Biochemist: A tyrosine in one loop of our target, a YdhG-like domain-containing protein, meets both helix 1 and helix 3 of a 67-residue minibinder.

The target sequence is MKTTSRPKSIEAYIARAPREVRGKLKELRAAIRKTAPKALEKISYGMPYYGYKGRLAYFAYAKAHIGLYVPPPVIAEHKKELKDYGTSTATVRFPLDKKLPIALIKKLIRARMKKNEAKTKKL

The starting binder is GPQAEKEMRTRGEILREIRASDTLDAAVTAIKAVLKKHGVPEDEAQQLTFIFTFVAAPYLKDKAARQ

Folding the sequences together gives this model.
Amino acid sequence: MKTTSRPKSIEAYIARAPREVRGKLKELRAAIRKTAPKALEKISYGMPYYGYKGRLAYFAYAKAHIGLYVPPPVIAEHKKELKDYGTSTATVRFPLDKKLPIALIKKLIRARMKKNEAKTKKL
Amino acid sequence: GPQAEKEMRTRGEILREIRASDTLDAAVTAIKAVLKKHGVPEDEAQQLTFIFTFVAAPYLKDKAARQ
């Protein structure tokens, strides 16, 4: 595990990643941006972060996979659809040796957006 | 800015604690302690613990294999 300086942007984060991961990181970023075009995109704690009426998502790469965090209970609610992936309460792991399930990723992001919208309208 | 600097100091401390840990459970405990120490609100701390646990797990598995 390496200590690295803060990337100034998601572009910089992706550019620093090993070459074999970059394409998938770009695909994941594009999927989130297309689904949530109004979301704030920034680096938080050295990692890509998205906000949309509250916390939307983080992602990060590791040696053998990309992790996507979506605030509970979205991952748990989609466990059947995510049965082929490693999950926790709030994370899903996408192995680098498989295609990203773009449609499913967009579905997770939309689900979180709807929950954030519903919470904001109660206020 | 000041918030980004605080985040990077907090991240640095988390990574040092992960490197010092021999097990994932120890690393998770240390991550939570660092976040609490730096006053990170509870729901944000839970989120960051999930993310940093994702970072820690393969590292600690590799570290154990080298012992």

What surrounds that tyrosine?

Structural biologist: The structures and changes in binding here are all computed, not measured. The tyrosine is target Y45. Binder helix 3 also lies across the target's strand residues M47, Y58 and Y69, with target R55 near its beginning and target H65, R93 and K63 farther along.

Biochemist: The first mutant combines L48V and F52L in helix 3. Binder L48 rests against target Y45 and Y58, and F52 against Y45 and M47. In what direction, if any, would the pair move predicted binding?

Structural biologist: Sharply downward. The mutant cannot be placed on the target with confidence, so there are no new contacts to read. Shrinking both side chains may loosen the packing around Y45, but their effects can't be separated here.

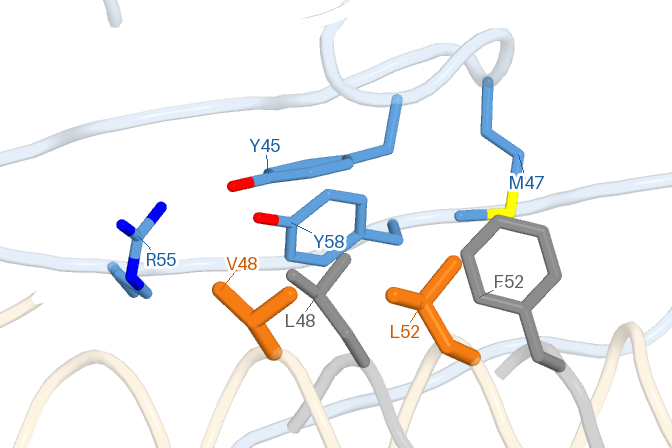
Binder L48V and F52L by target Y45, M47 and Y58, with old side chains gray, new ones orange and target residues blue. Only one of the repeated predictions is pictured each time, with dashes for its possible hydrogen bonds; the discussion ignores those that don't recur across predictions.

Biochemist: Binder Q47, in helix 3, lies against target R55, Y58 and Y69. If Q47L were made, would binding be expected to suffer?

Structural biologist: No, predicted binding improves. L47 sits against target Y58 and P71, and binder F50 trades target Y69 for P72. A nonpolar side chain probably suits those tyrosine and proline rings better than an amide does. Q47L is carried forward as the running best.

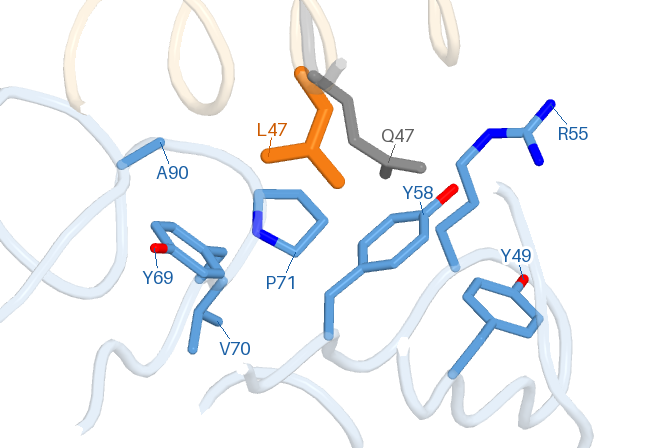
Binder Q47L among target R55, Y58, Y69 and P71.

Biochemist: On the same helix, binder D43 forms a salt bridge with target R55, while F54 now touches target S88, T91 and R93. Is complex formation favoured or disfavoured by D43Q with F54L?

Structural biologist: Disfavoured, in the prediction. Q43 has no stable partner, L54 touches target G67 and R93, and binder L47 and F50 lose target Y58 and P72, respectively. The missing charge, the missing ring or both could be responsible.

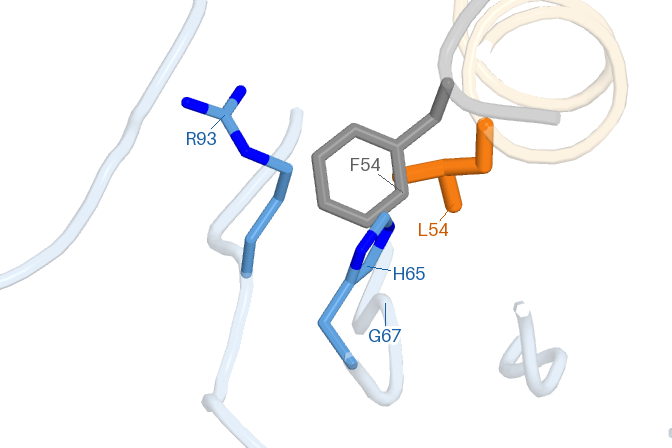
Binder F54L near target H65, G67 and R93, with the old binder overlaid on the new pose.

Biochemist: Binder L48 currently touches only target Y45. Is L48V alone predicted to bind less well than the running best?

Structural biologist: Yes, weaker binding is predicted. V48 still reaches Y45, and the mixed gains and losses elsewhere offer no clear explanation. Valine is shorter and branches close to the backbone, so it may both fill the space and support the helix less well.

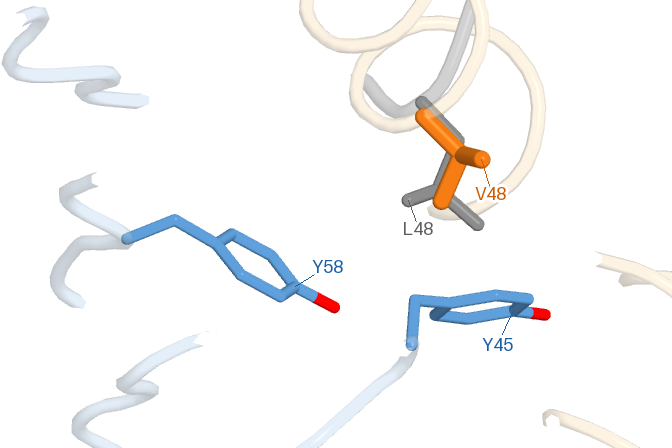
Binder L48V beside target Y45 and Y58.

Biochemist: In helix 1, binder E7 lies against target S44 and Y45 and hydrogen-bonds to the Y45 backbone. Is E7G likely to gain or lose affinity?

Structural biologist: It is predicted to lose a great deal. G7 makes no lasting target contact, and the binder adopts a different pose. The glutamate may anchor helix 1 to that loop, which glycine has no side chain to do.

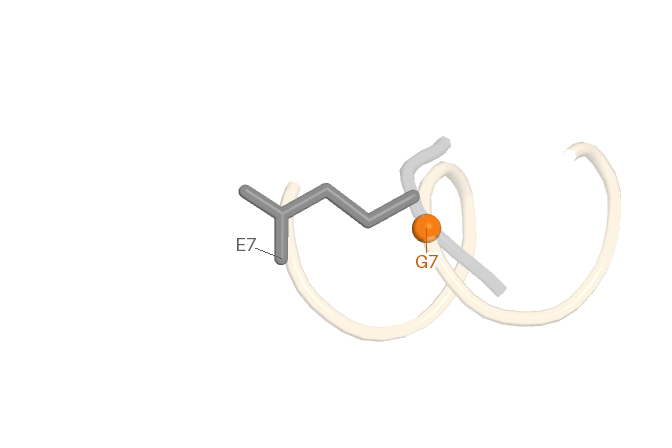
Binder E7G, with the old binder overlaid on the new pose and no target residue near enough to draw.

Biochemist: E7R puts a long, positive side chain in place of that same loop-binding glutamate. Which way, if at all, would binding move?

Structural biologist: Far downward, the prediction says. R7 finds no steady partner, and the pose again differs. Length is apparently not enough; the loop probably needs a hydrogen-bond acceptor, whereas arginine's side chain is a donor.

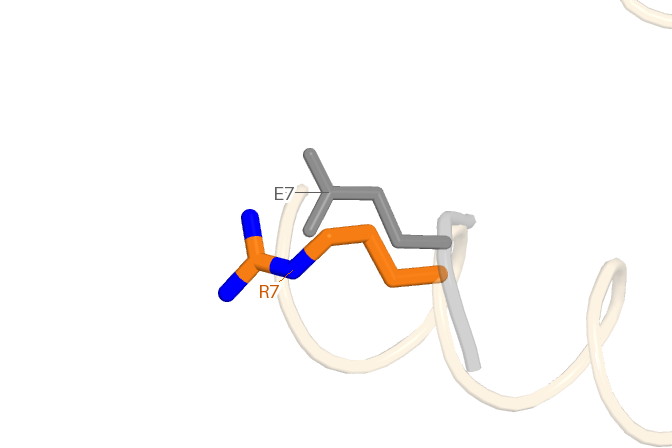
Binder E7R, with the old binder overlaid on the new pose and no target residue within drawing range.

Biochemist: Binder P58, late in helix 3, just grazes target R93. Would predicted binding suffer with P58E?

Structural biologist: No, it is expected to improve. E58 only brushes target A62, K63 and H65, but binder D62 gains a salt bridge to K63, and L47 reaches target Y69. Removing proline may regularize the helix, and an acid plausibly suits the nearby lysine. P58E joins the running best.

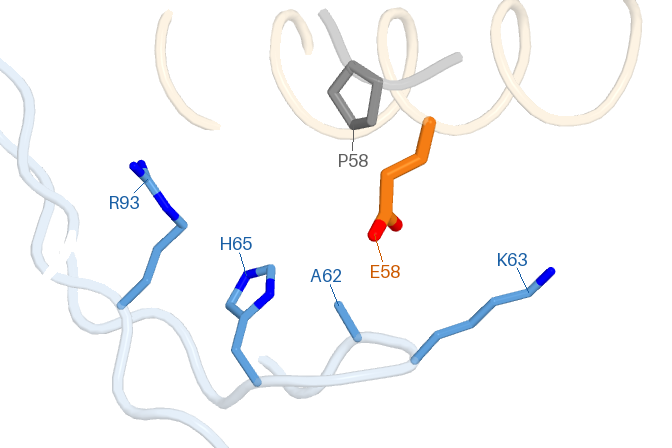
Binder P58E near target A62, K63, H65 and R93.

Biochemist: Early in helix 3, binder E44 leans on target R55, forms a salt bridge with it and hydrogen-bonds to target Y58. Does E44H favour or disfavour the complex?

Structural biologist: It favours it, as modelled, and is kept. H44 stays against R55 and hydrogen-bonds to both R55 and Y58, although binder L47 loses target Y69. A compact polar ring may fit here well enough to outweigh the lost salt bridge.

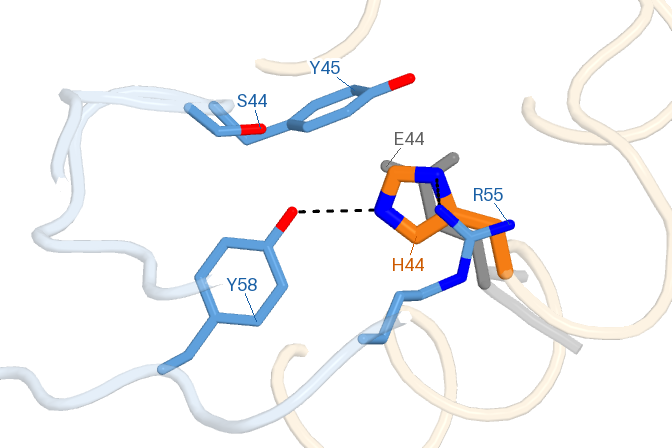
Binder E44H among target S44, Y45, R55 and Y58.

Biochemist: In helix 1, binder M8 touches target R6, and T10 touches target Y45. Would M8R with T10G be expected to bind less well than the running best?

Structural biologist: Yes, much weaker binding is expected. Neither new residue keeps hold of the target, and the binder sits differently. R8 might be repelled by target R6, and glycine might destabilize the helix, but neither substitution is tested alone.

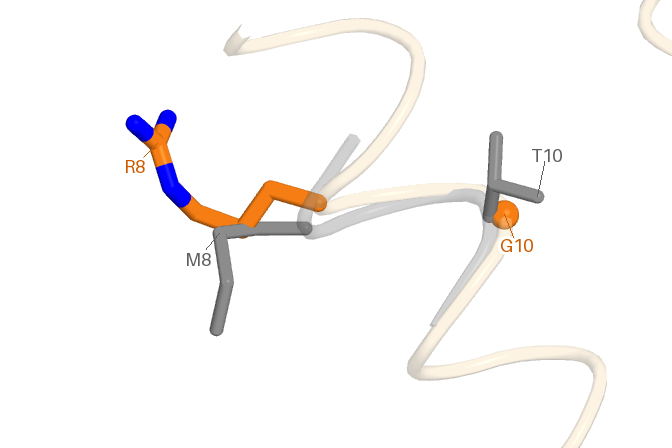
Binder M8R and T10G, with the old binder overlaid on the new pose and no target residue close enough to show.

Biochemist: Binder F50, midway along helix 3, rests on target loop residues T89 and A90. Assess whether F50M is likely to gain or lose affinity.

Structural biologist: Likely neither; predicted affinity holds about level. M50 touches the same residues, though binder D43 loses its salt bridge to target R55. Methionine seems an adequate hydrophobic stand-in, but the running best keeps F50.

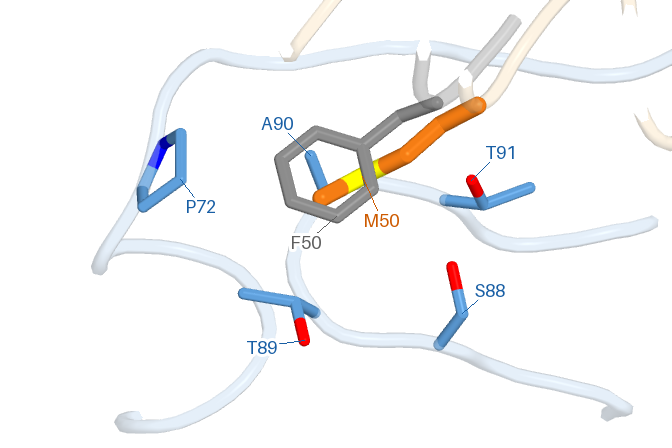
Binder F50M beside target P72, T89 and A90.

Biochemist: Binder H44 hydrogen-bonds to target R55 and Y58. In what direction, if any, would H44W take binding?

Structural biologist: Steeply downward, by prediction. W44 presses against target Y49, R55 and Y58 without those hydrogen bonds. Binder E7 also loses target S44, and L48 loses Y58. Since glutamate and histidine both make polar bonds here, I infer that bulk cannot replace them.

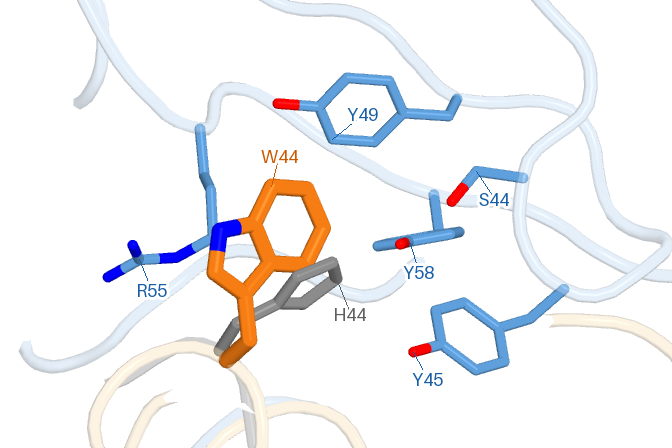
Binder H44W among target Y49, R55 and Y58.

Biochemist: Near the end of helix 3, binder D62 now only skims target K63. If D62E were made, would modelled binding suffer?

Structural biologist: No, it is computed to hold roughly steady. The longer E62 lies against K63 and forms a salt bridge, but water may compete for such a peripheral pair, leaving little net benefit. D62 stays.

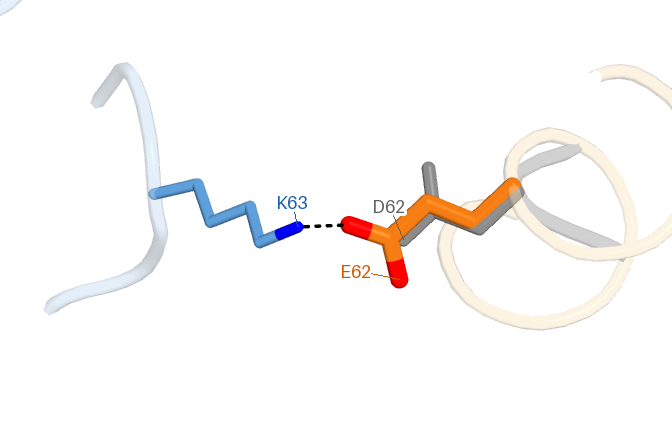
Binder D62E next to target K63.

Biochemist: Binder L48 is now against both target Y45 and Y58. Is complex formation favoured or disfavoured by L48F?

Structural biologist: Strongly disfavoured, in the model. F48 scarcely reaches Y45, the pose shifts, and binder E7 loses its hydrogen bonds to target S44 and Y45. New packing by binder L47 and F50 doesn't compensate. With valine also faring worse, this spot seems to select for leucine's size and shape.

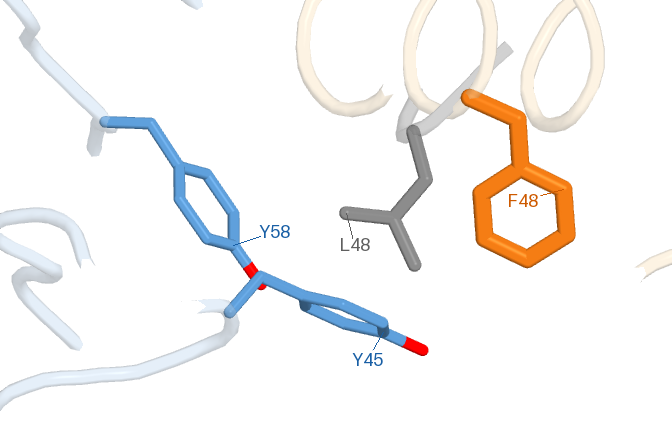
Binder L48F beside target Y45 and Y58.

Biochemist: Binder I51, in helix 3, nestles among target M47, Y58 and Y69, while F50 touches target T89 and A90. Is F50V with I51Q predicted to bind less well than the running best?

Structural biologist: Yes, far weaker binding is predicted, and no reliable pose emerges. Placing a polar amide on that hydrophobic patch could be costly, but so could shrinking binder residue 50.

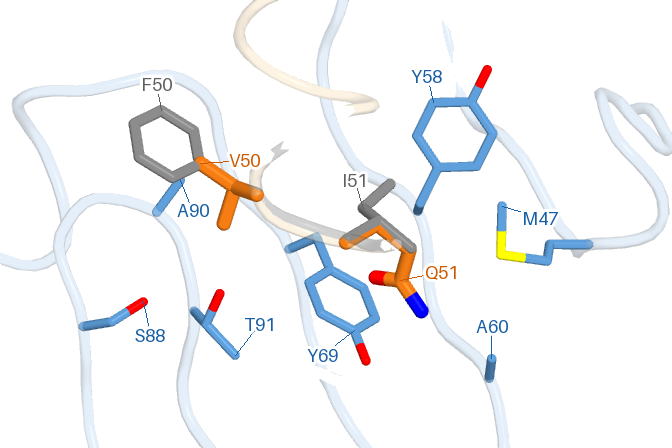
Binder I51Q and F50V, overlaid on the earlier design's pose, near target M47, Y58, Y69 and A90.

Biochemist: In helix 1, binder R11 touches target Y45 and G46 and hydrogen-bonds to the Y45 backbone. Is R11V, together with I51M on that hydrophobic patch, likely to gain or lose affinity?

Structural biologist: A large loss is predicted. V11 still touches Y45 but lacks the hydrogen bond, while M51 keeps isoleucine's partners. Binder E7 loses its bond to target S44, and L48 loses target Y58. Either a looser grip on the loop or a poorer fit by methionine could explain it.

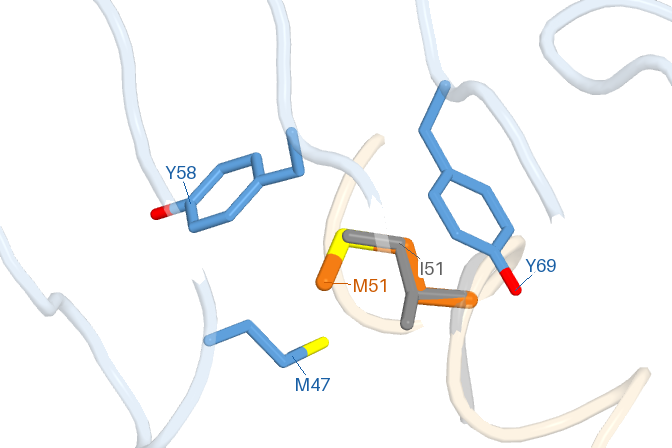
Binder I51M among target M47, Y58 and Y69.

Biochemist: Binder F50 still rests on target T89 and A90, and F54 now on target R93. Which way, if at all, would F50W with F54D move binding?

Structural biologist: Upward, as computed, so both enter the running best. W50 adds target P72 to its partners. D54 lies against target Y69 and R93, hydrogen-bonds to H65 and Y69, and forms a salt bridge with R93. Binder E58 gains a hydrogen bond to the target K63 backbone, while E7 loses its bond to S44. The broader ring may cover the loops better, and the acid may complement its polar neighbours, but neither can take sole credit.

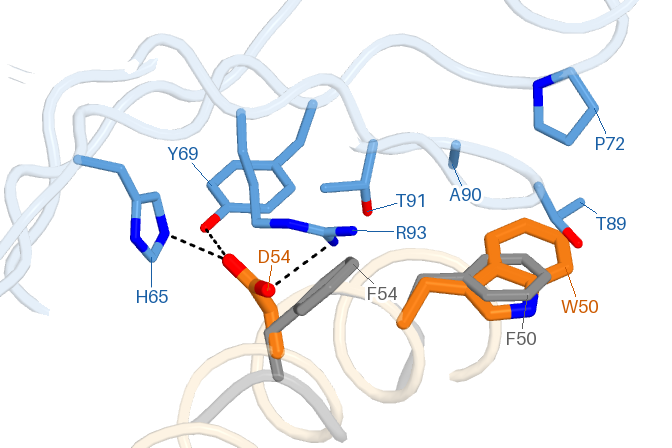
Binder F54D and F50W among target H65, Y69, P72, T89, A90 and R93.

Biochemist: Binder L47 sits against target Y58 and P71. Would binding be expected to suffer with L47R?

Structural biologist: Yes, predicted binding suffers badly. R47 touches target P71 and R55 but brings its positive charge close to R55 and K119. Binder L48 loses target Y58, and D54 loses its H65 bond and Y69 packing. Repulsion probably unsettles a spot that already prefers leucine to glutamine.

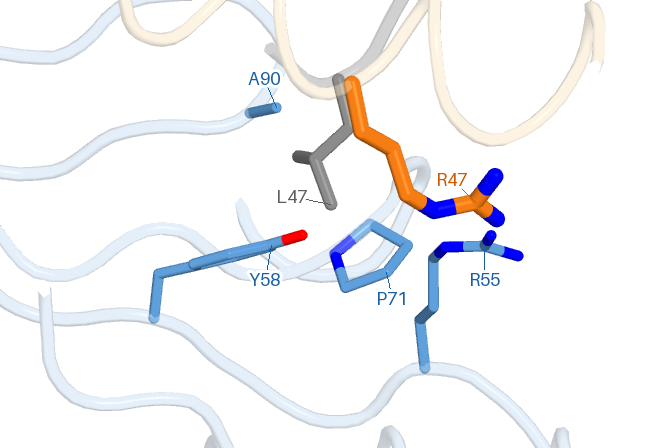
Binder L47R near target R55, Y58 and P71.

Biochemist: Binder E7 still touches target S44 and Y45 and bonds to the Y45 backbone. Would E7W be expected to bind less well than the running best?

Structural biologist: Yes, weaker binding is predicted. W7 spreads over target R6, I43, S44, Y45 and G46 but lacks the backbone hydrogen bond, and binder D54 loses its packing against target R93. Glycine, arginine and tryptophan all forfeit that bond, suggesting that it matters more than broad contact.

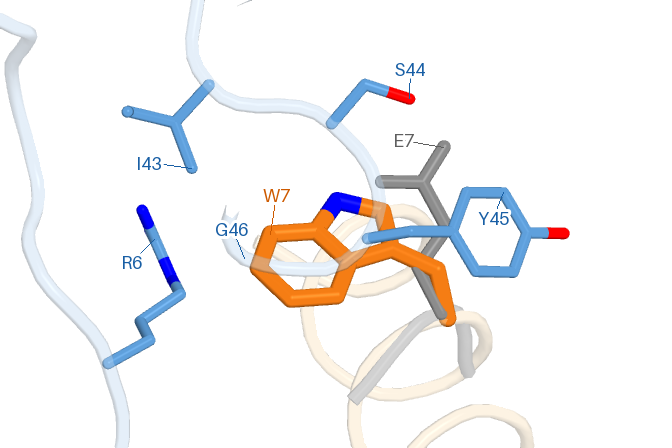
Binder E7W among target R6, I43, S44, Y45 and G46.

Biochemist: Which design is best overall?

Structural biologist: The one carrying E44H, Q47L, F50W, F54D and P58E. It is predicted to bind far better than the start, with a confidently modelled interface.

Its sequence is GPQAEKEMRTRGEILREIRASDTLDAAVTAIKAVLKKHGVPEDHAQLLTWIFTDVAAEYLKDKAARQ

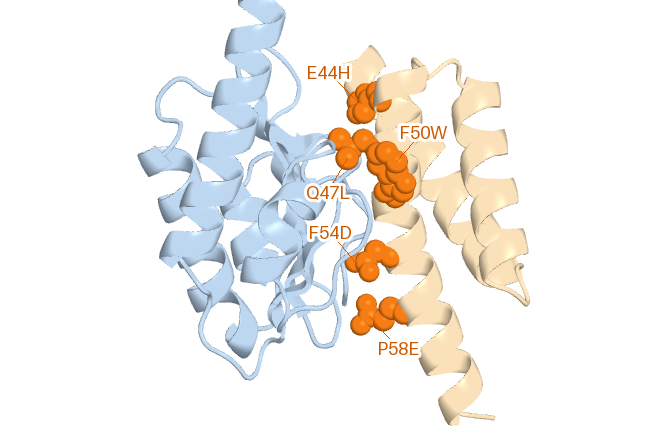
The whole final complex, with the target pale blue, the binder pale orange and side chains that differ from the start as orange spheres.

Biochemist: So what does this target want from a binder?

Structural biologist: The predictions favour a fitted hydrophobic centre flanked by polar anchors. In the centre, they favour binder L47 against target Y58 and P71, and L48 against Y45 and Y58. The best design also retains binder I51 and F52 over target M47, though neither is varied alone. Binder position 50 takes a sizeable nonpolar side chain against target T89 and A90. Tryptophan there is favoured jointly with aspartate at 54, which faces target H65, Y69 and R93.

Around that centre, they favour binder E7 bonding to the target Y45 backbone, probably helped by R11. They also favour histidine at binder 44 for target R55 and Y58, and glutamate over proline at 58, near target K63.

They argue against arginine at binder 47, valine or phenylalanine at 48, stripping helix 1 of its contacts, and trading the hydrogen bonds at 7 or 44 for bulk.